# Reviewing a minibinder against a Eubacteriales recombinase domain

The surface covered by this binder ran across helices, loops and short strands near the C-terminal end of the target sequence, mixing nonpolar and charged side chains. The target was a resolvase/invertase-type recombinase catalytic domain-containing protein from Eubacteriales, and the binder was a 67-residue miniprotein.

Target sequence: MKNSIKQQGNRVWIYCRVDCLDDMALKFQQEQMAEYARKQGWEVIGITAEQESGLDFNRKGLKEIMEAVKAERVDIVLAKSVCRIGRDVYKTMECVEWMNRYGVKLISADNGEVDFKPANDIIGFMMTV

Starting binder: SPLAPAEDNGRLQVRRVKEKGMELSESRVELFAKILKHMLQEMVENGEITEQQADAVVDKAVEELLQ

Predicted structure:
Amino acid sequence: MKNSIKQQGNRVWIYCRVDCLDDMALKFQQEQMAEYARKQGWEVIGITAEQESGLDFNRKGLKEIMEAVKAERVDIVLAKSVCRIGRDVYKTMECVEWMNRYGVKLISADNGEVDFKPANDIIGFMMTV
Amino acid sequence: SPLAPAEDNGRLQVRRVKEKGMELSESRVELFAKILKHMLQEMVENGEITEQQADAVVDKAVEELLQ
């Protein structure tokens, strides 16, 4: 489907990740994202939460999300920040691009939308370099 | 802080253009910069770097990619 569709739906998959063994931090992140989605009026259809390194892009939680995206059951992947997806910029970029090819947006609660649409603000930012 | 997911080694992973034979278009450089800025913004909010330091890192990375 074309990328011209601005909003296909409000079905959200929440993704949470912490690097260290900290069950309280992970649970708090889940609660924060669930509250964020409810305030947006989004329908939460799945939640993935894991304690894994942001440098490991073969982790089970990412595979779970990729299957949900492939099944066309999600419109939005919601994370607290981009670093929840990963800490390798290229591999994170590849994840975002892959999601966008299925019409799925990555939204960061802290930083806003991260989809591939040519945002006027991002183009202006790049021009100042 | 564990509540703000701190990275143990403290470094984002940035790859150079064409490091593994990959080609990075100008539009992909724009996405790269956006993702890098978002990753650095978490560090700014945690007080690990300033906004000016984050901007300098993004500017430098983009400059190197566009040479």

All structures and binding effects here were computed estimates, untested by experiment. Each variant was built on, and compared with, the best design so far, called the template.

## Ser25Lys

Ser25 sat in a loop of the starting binder, which had no reliable placement on the target. Think of Ser25Lys as a predicted upgrade to binding. Lys25 made no lasting target contact, leaving the gain unexplained. This variant became the template.

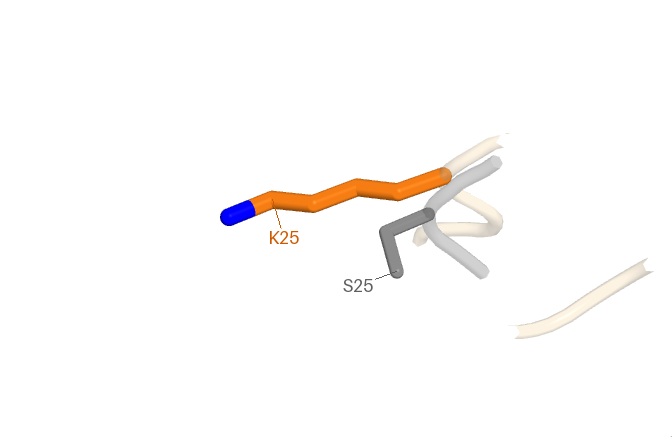
Ser25Lys is shown with no target residue near enough to draw; in close-ups, old side chains are gray, new ones orange and target residues blue. Only one of the repeated predictions is pictured each time, with dashes for its possible hydrogen bonds; the text follows the consensus of the predictions, so the two can differ.

## Glu26Pro

Glu26, early in the binder's second helix, had no consistent partner on the target. Predicted binding deteriorated after Glu26Pro. The variant could not be placed reliably, so no contacts explained the loss, and the template stayed.

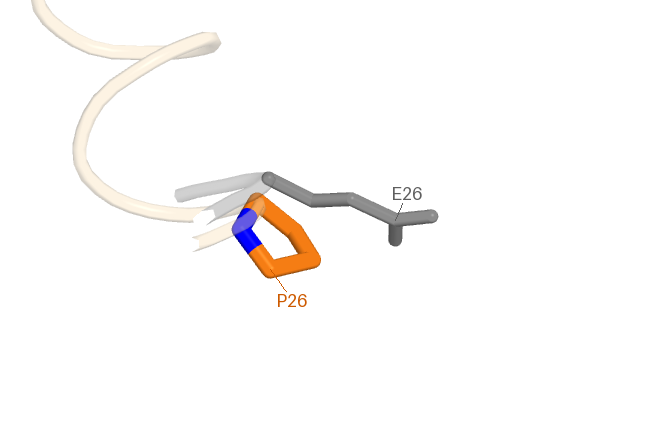
Glu26Pro is overlaid on the earlier pose, with no target residue near enough to draw.

## Phe32His and Ile35Leu

In the second helix, Phe32 rested on the target's Val89, and Ile35 on its Val82, Val89, Thr92 and Met93. The binder was changed by Phe32His and Ile35Leu. What followed was a large predicted impairment, with no dependable pose. A polar ring or differently branched chain may have fitted this nonpolar patch poorly, but neither swap was tested alone.

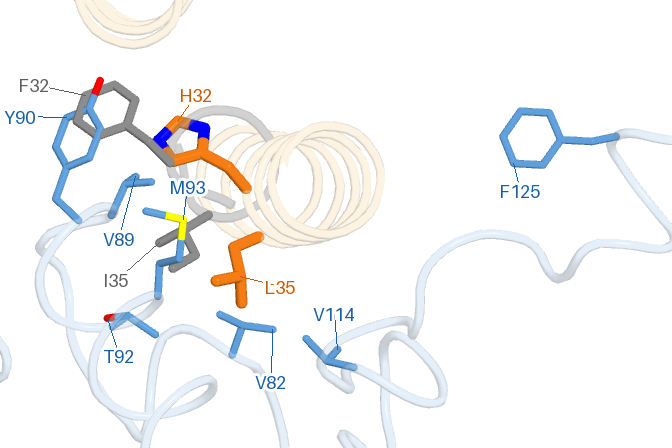
Phe32His and Ile35Leu are shown with target residues including Val82, Val89, Thr92 and Met93.

## Val17Tyr

Val17, in the binder's first helix, lay against the target's Tyr90. Computed for Val17Tyr: weaker binding. No trustworthy pose emerged, perhaps because a bulky ring could not fit where compact valine had.

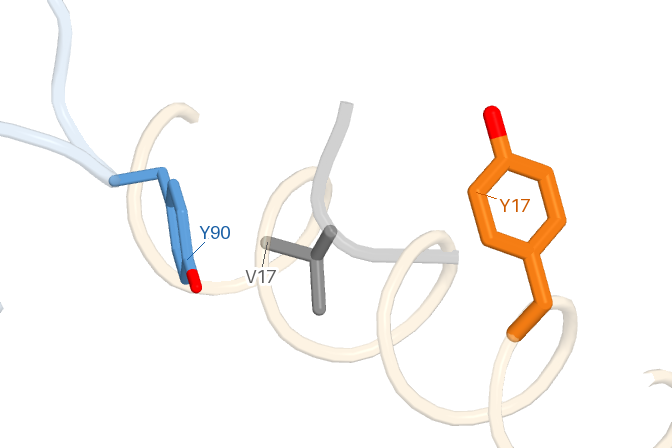
Val17Tyr is overlaid on the earlier pose beside the target's Tyr90.

## Lys20Arg

Lys20, a turn further along, also leaned on the target's Tyr90. The predicted effect of Lys20Arg on binding was detrimental. The binder shifted, and Arg20 kept no regular contact. Since the charge was preserved, the fit of lysine's flexible chain against the ring may have mattered more.

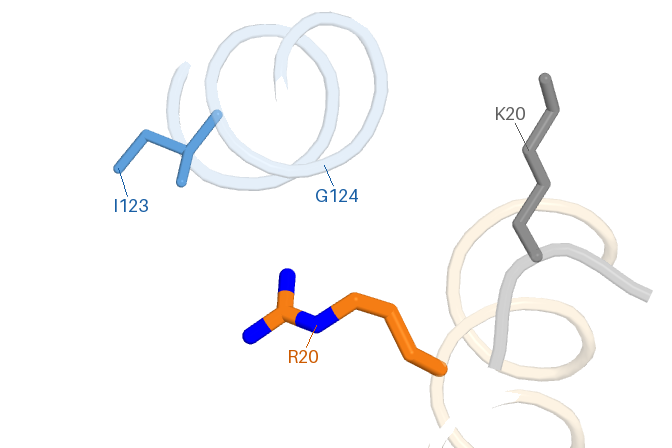
Lys20Arg is shown in the new pose with the target's Ile123 and Gly124.

## Met39Trp

Met39, in the second helix, nestled among the target's Cys83, Arg87, Val89 and Thr92. Think of Met39Trp as a predicted downgrade to binding. Trp39 gained the target's Gly86 and Asp88 but lost Thr92. The rigid ring probably spread over the loop instead of settling where methionine had, and reaching more residues did not help.

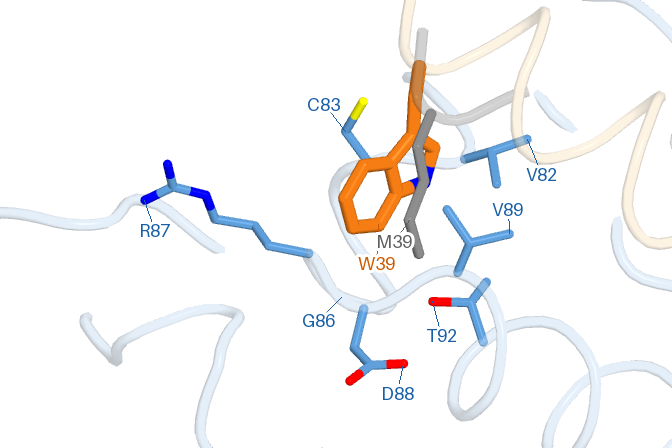
Met39Trp is shown with target residues including Cys83, Gly86, Arg87, Asp88, Val89 and Thr92.

## Val17Tyr and Gln41Asn

Val17 rested on the target's Tyr90, while Gln41, in the second helix, had no regular partner. Modeled binding deteriorated after Val17Tyr and Gln41Asn. The pose moved, with Tyr17 only grazing the target's Tyr90 and Asn41 brushing its Asn111. Tyrosine was the likelier cause, having already scored a loss alone.

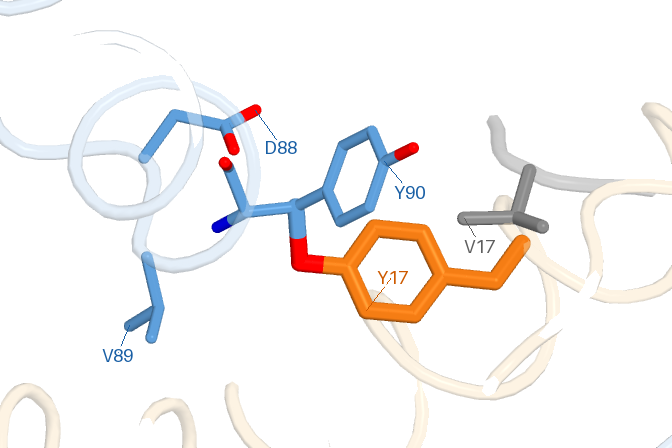
Val17Tyr is shown with the target's Asp88, Val89 and Tyr90.

## Gly10Ala and Gln41Asn

Neither Gly10, in the first helix, nor Gln41 touched the target consistently. The binder was changed by Gly10Ala and Gln41Asn. What followed was a large predicted enhancement of binding. Asn41 settled against the target's Asn111, while Ala10 remained without a partner. Alanine may have steadied the helix, and the shorter amide may have fitted better, but their contributions could not be separated. Both entered the template.

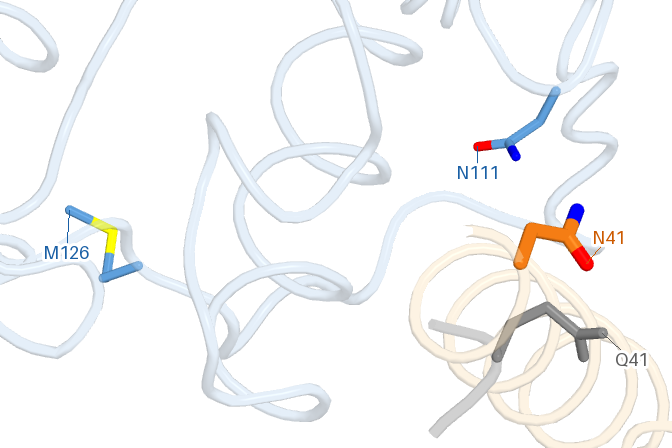
Gln41Asn is shown with the target's Asn111 and Met126.

## Phe32Val and Glu45Ser

Phe32 now covered the target's Val89 and Met93, and Glu45, further down the same helix, skimmed its Asp110. Computed for Phe32Val and Glu45Ser: much weaker binding. The pose became unreliable. Losing the ring's nonpolar coverage plausibly outweighed any relief from removing a negative charge near aspartate, though neither swap was isolated.

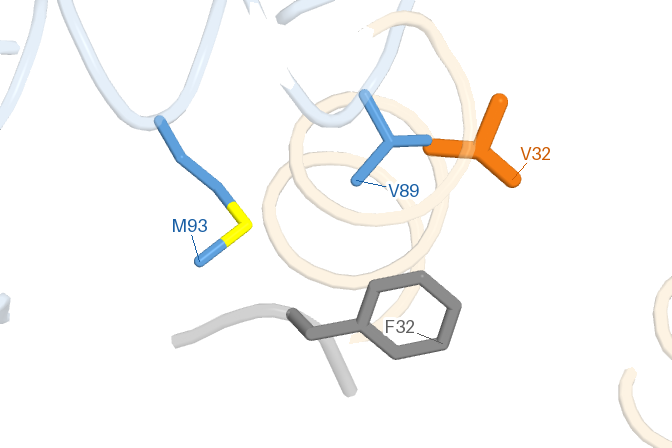
Phe32Val is overlaid on the earlier pose with the target's Val89 and Met93.

## Glu26Pro with Ala10 and Asn41 present

Glu26 still had no consistent target partner. The predicted effect of Glu26Pro on binding was favorable on this template. Pro26 lightly touched the target's Asp121, and the binder's Ser27 gained a hydrogen bond to it, while the binder's Leu31 lost contact with the target's Glu97. Proline may have organized the start of the helix while removing an acid near Asp121. Given its earlier loss, any such benefit apparently depended on the rest of the binder. Pro26 joined the template.

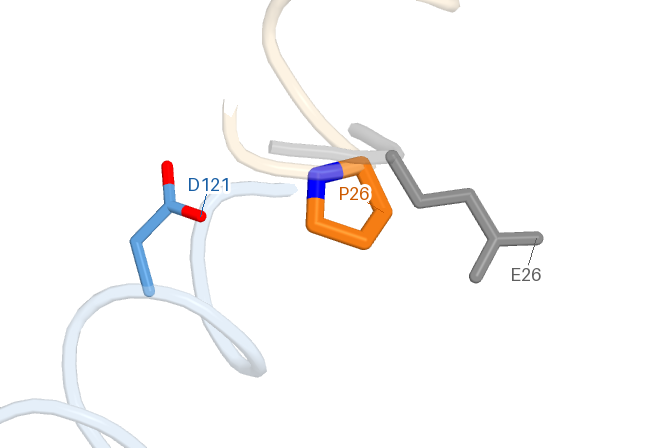
Glu26Pro is shown beside the target's Asp121.

## Arg28His and Glu42Trp

In the second helix, Arg28 lay against the target's Phe116 and Glu97, forming a salt bridge with the latter. Glu42 grazed the target's Cys83 and Arg84. Think of Arg28His with Glu42Trp as a large predicted downgrade to binding. His28 kept the Phe116 contact but offered Glu97 a hydrogen bond in place of the salt bridge, and Trp42 found no stable partner. Losing the charge pair was a plausible cause, although tryptophan may have contributed.

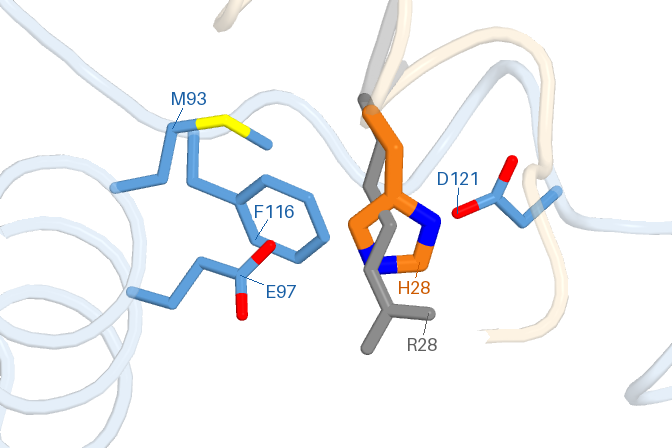
Arg28His is shown with the target's Met93, Glu97, Phe116 and Asp121.

## Ser27Glu and His38Gln

Ser27 touched the target's Phe116 and hydrogen-bonded to its Asp121. His38, in the same helix, rested on the target's Val82 and Asn111. Predicted binding deteriorated after Ser27Glu and His38Gln. Gln38 kept both partners, whereas Glu27 kept neither. Repulsion between glutamate and Asp121 seemed likely, but the glutamine could not be excluded as a cause.

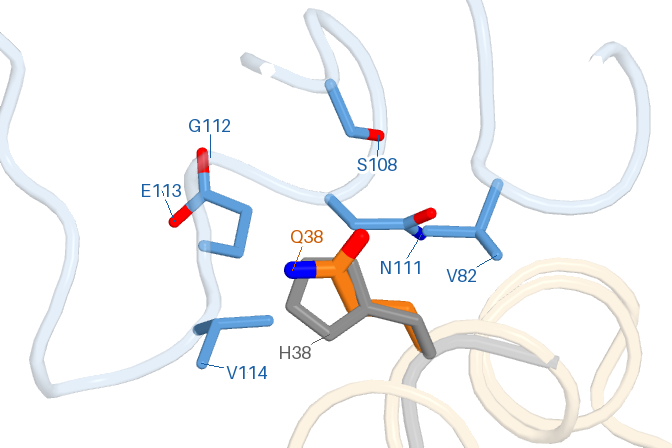
His38Gln is shown with target residues including Val82, Ser108 and Asn111.

## Pro26Lys

Pro26 made only glancing contact with the target's Asp121. The binder was changed by Pro26Lys. What followed for binding was a predicted impairment. This came despite a backbone hydrogen bond between Lys26 and Asp121, and new contact between the binder's Arg28 and the target's Met93. Proline's rigidity may have been worth more on this template than either addition.

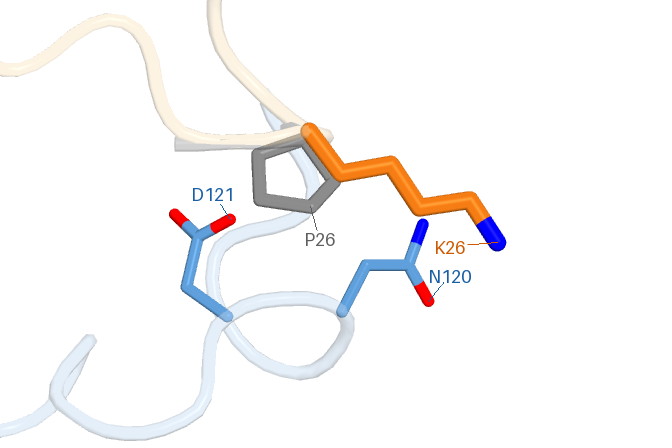
Pro26Lys is shown with the target's Asn120 and Asp121.

## His38Val

His38 lay across the target's Val82 and Asn111. Computed for His38Val: weaker binding. Val38 retained both partners, and the binder's Ile35 gained contact with Val82, so the contacts did not explain the loss. Histidine's flat, polar ring may have suited this mixed surface better.

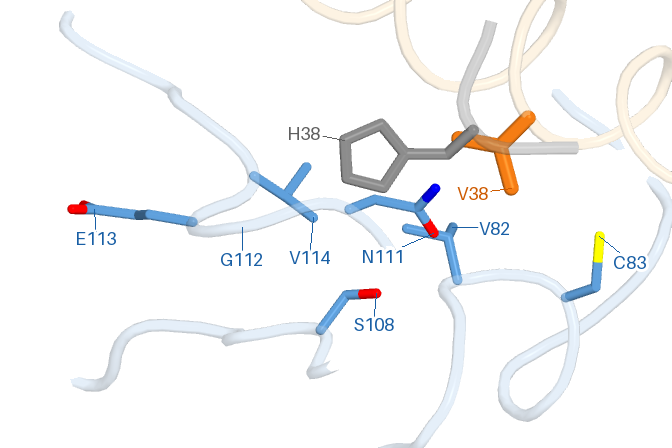
His38Val is shown with target residues including Val82, Cys83 and Asn111.

## Arg16Asn

Arg16, in the first helix, formed a salt bridge with the target's Asp88. The predicted effect of Arg16Asn on binding was roughly neutral. Asn16 hydrogen-bonded to the same aspartate, suggesting that a neutral donor could serve there. The template kept arginine.

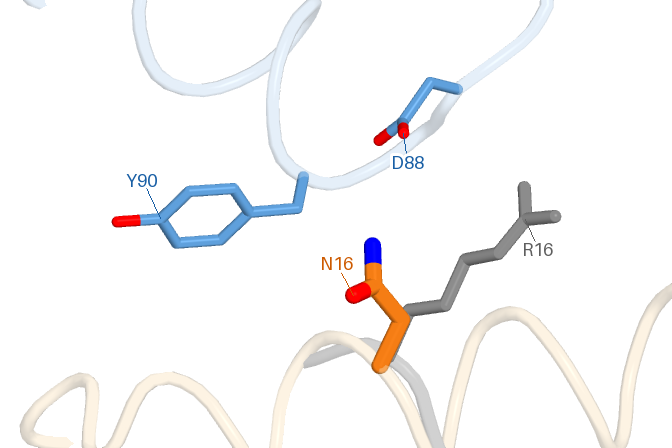
Arg16Asn is shown with the target's Asp88 and Tyr90.

## Val17Glu

Val17 still sat against the target's Tyr90. Think of Val17Glu as a large predicted downgrade to binding. Glu17 merely brushed the target's Tyr90 and Met93. The binder's Met22 and Leu31 lost the target's Met93 and Val96, respectively, and its Arg16 approached the like-charged target residue Lys91. New contacts from the binder's Arg28 and Leu36 to the target's Met93 and Val89 did not compensate. Like tyrosine, glutamate seemed a poor substitute for a small nonpolar side chain.

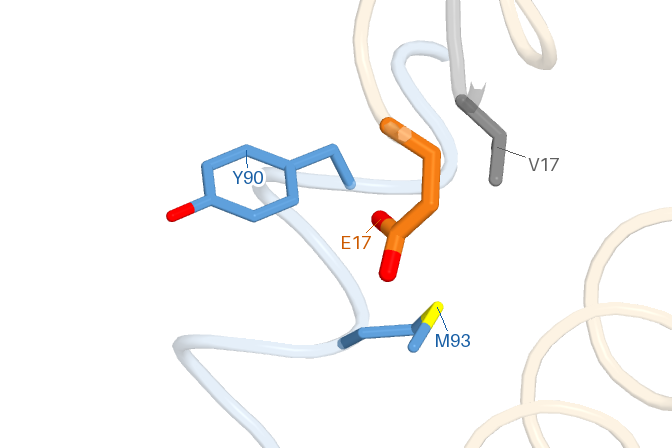
Val17Glu is shown with the target's Tyr90 and Met93.

## What the target wants

The best design carried Gly10Ala, Ser25Lys, Glu26Pro and Gln41Asn. It had a confidently modeled interface and was predicted to bind far better than the start.

Final binder: SPLAPAEDNARLQVRRVKEKGMELKPSRVELFAKILKHMLNEMVENGEITEQQADAVVDKAVEELLQ

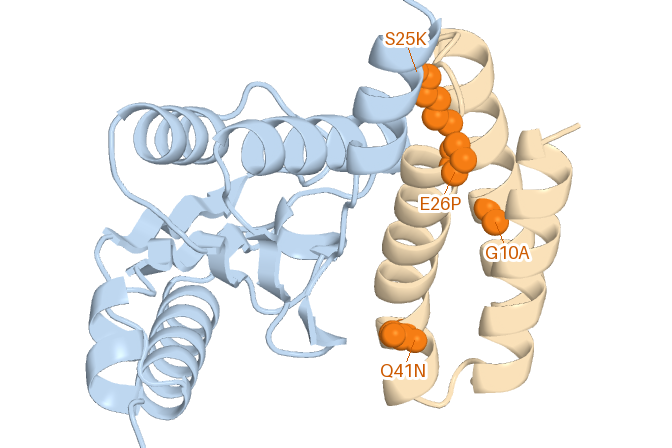
The final complex is shown with the target pale blue, the binder pale orange and side chains that differ from the start as orange spheres.

The predictions favored a nonpolar center, with the binder's Leu31, Phe32, Ile35 and Met39 covering the target's Cys83, Val89, Thr92, Met93 and Val96. Against the target's Tyr90, they favored compact Val17 and flexible Lys20, accompanied by Met22.

Around that center, the models favored partners for the target's acids: a hydrogen-bond donor at binder position 16 for Asp88, Arg28 for Glu97, and small, polar Ser27 for Asp121. The binder's Lys34 also paired with the target's Asp115, and Gln13 bonded to the target backbone at Arg87 and Val89, though neither was varied. His38 and Asn41 met the target's Asn111. Ala10, Lys25 and Pro26 were worth retaining together, since proline helped only on the later template.

The predictions argued against bulk or negative charge at binder position 17, arginine at 20, lysine at 26, valine at 38 and tryptophan at 39. More tentatively, because the evidence came from paired swaps, they discouraged an acid at 27, loss of the positive charge at 28, and a smaller or polar side chain at 32.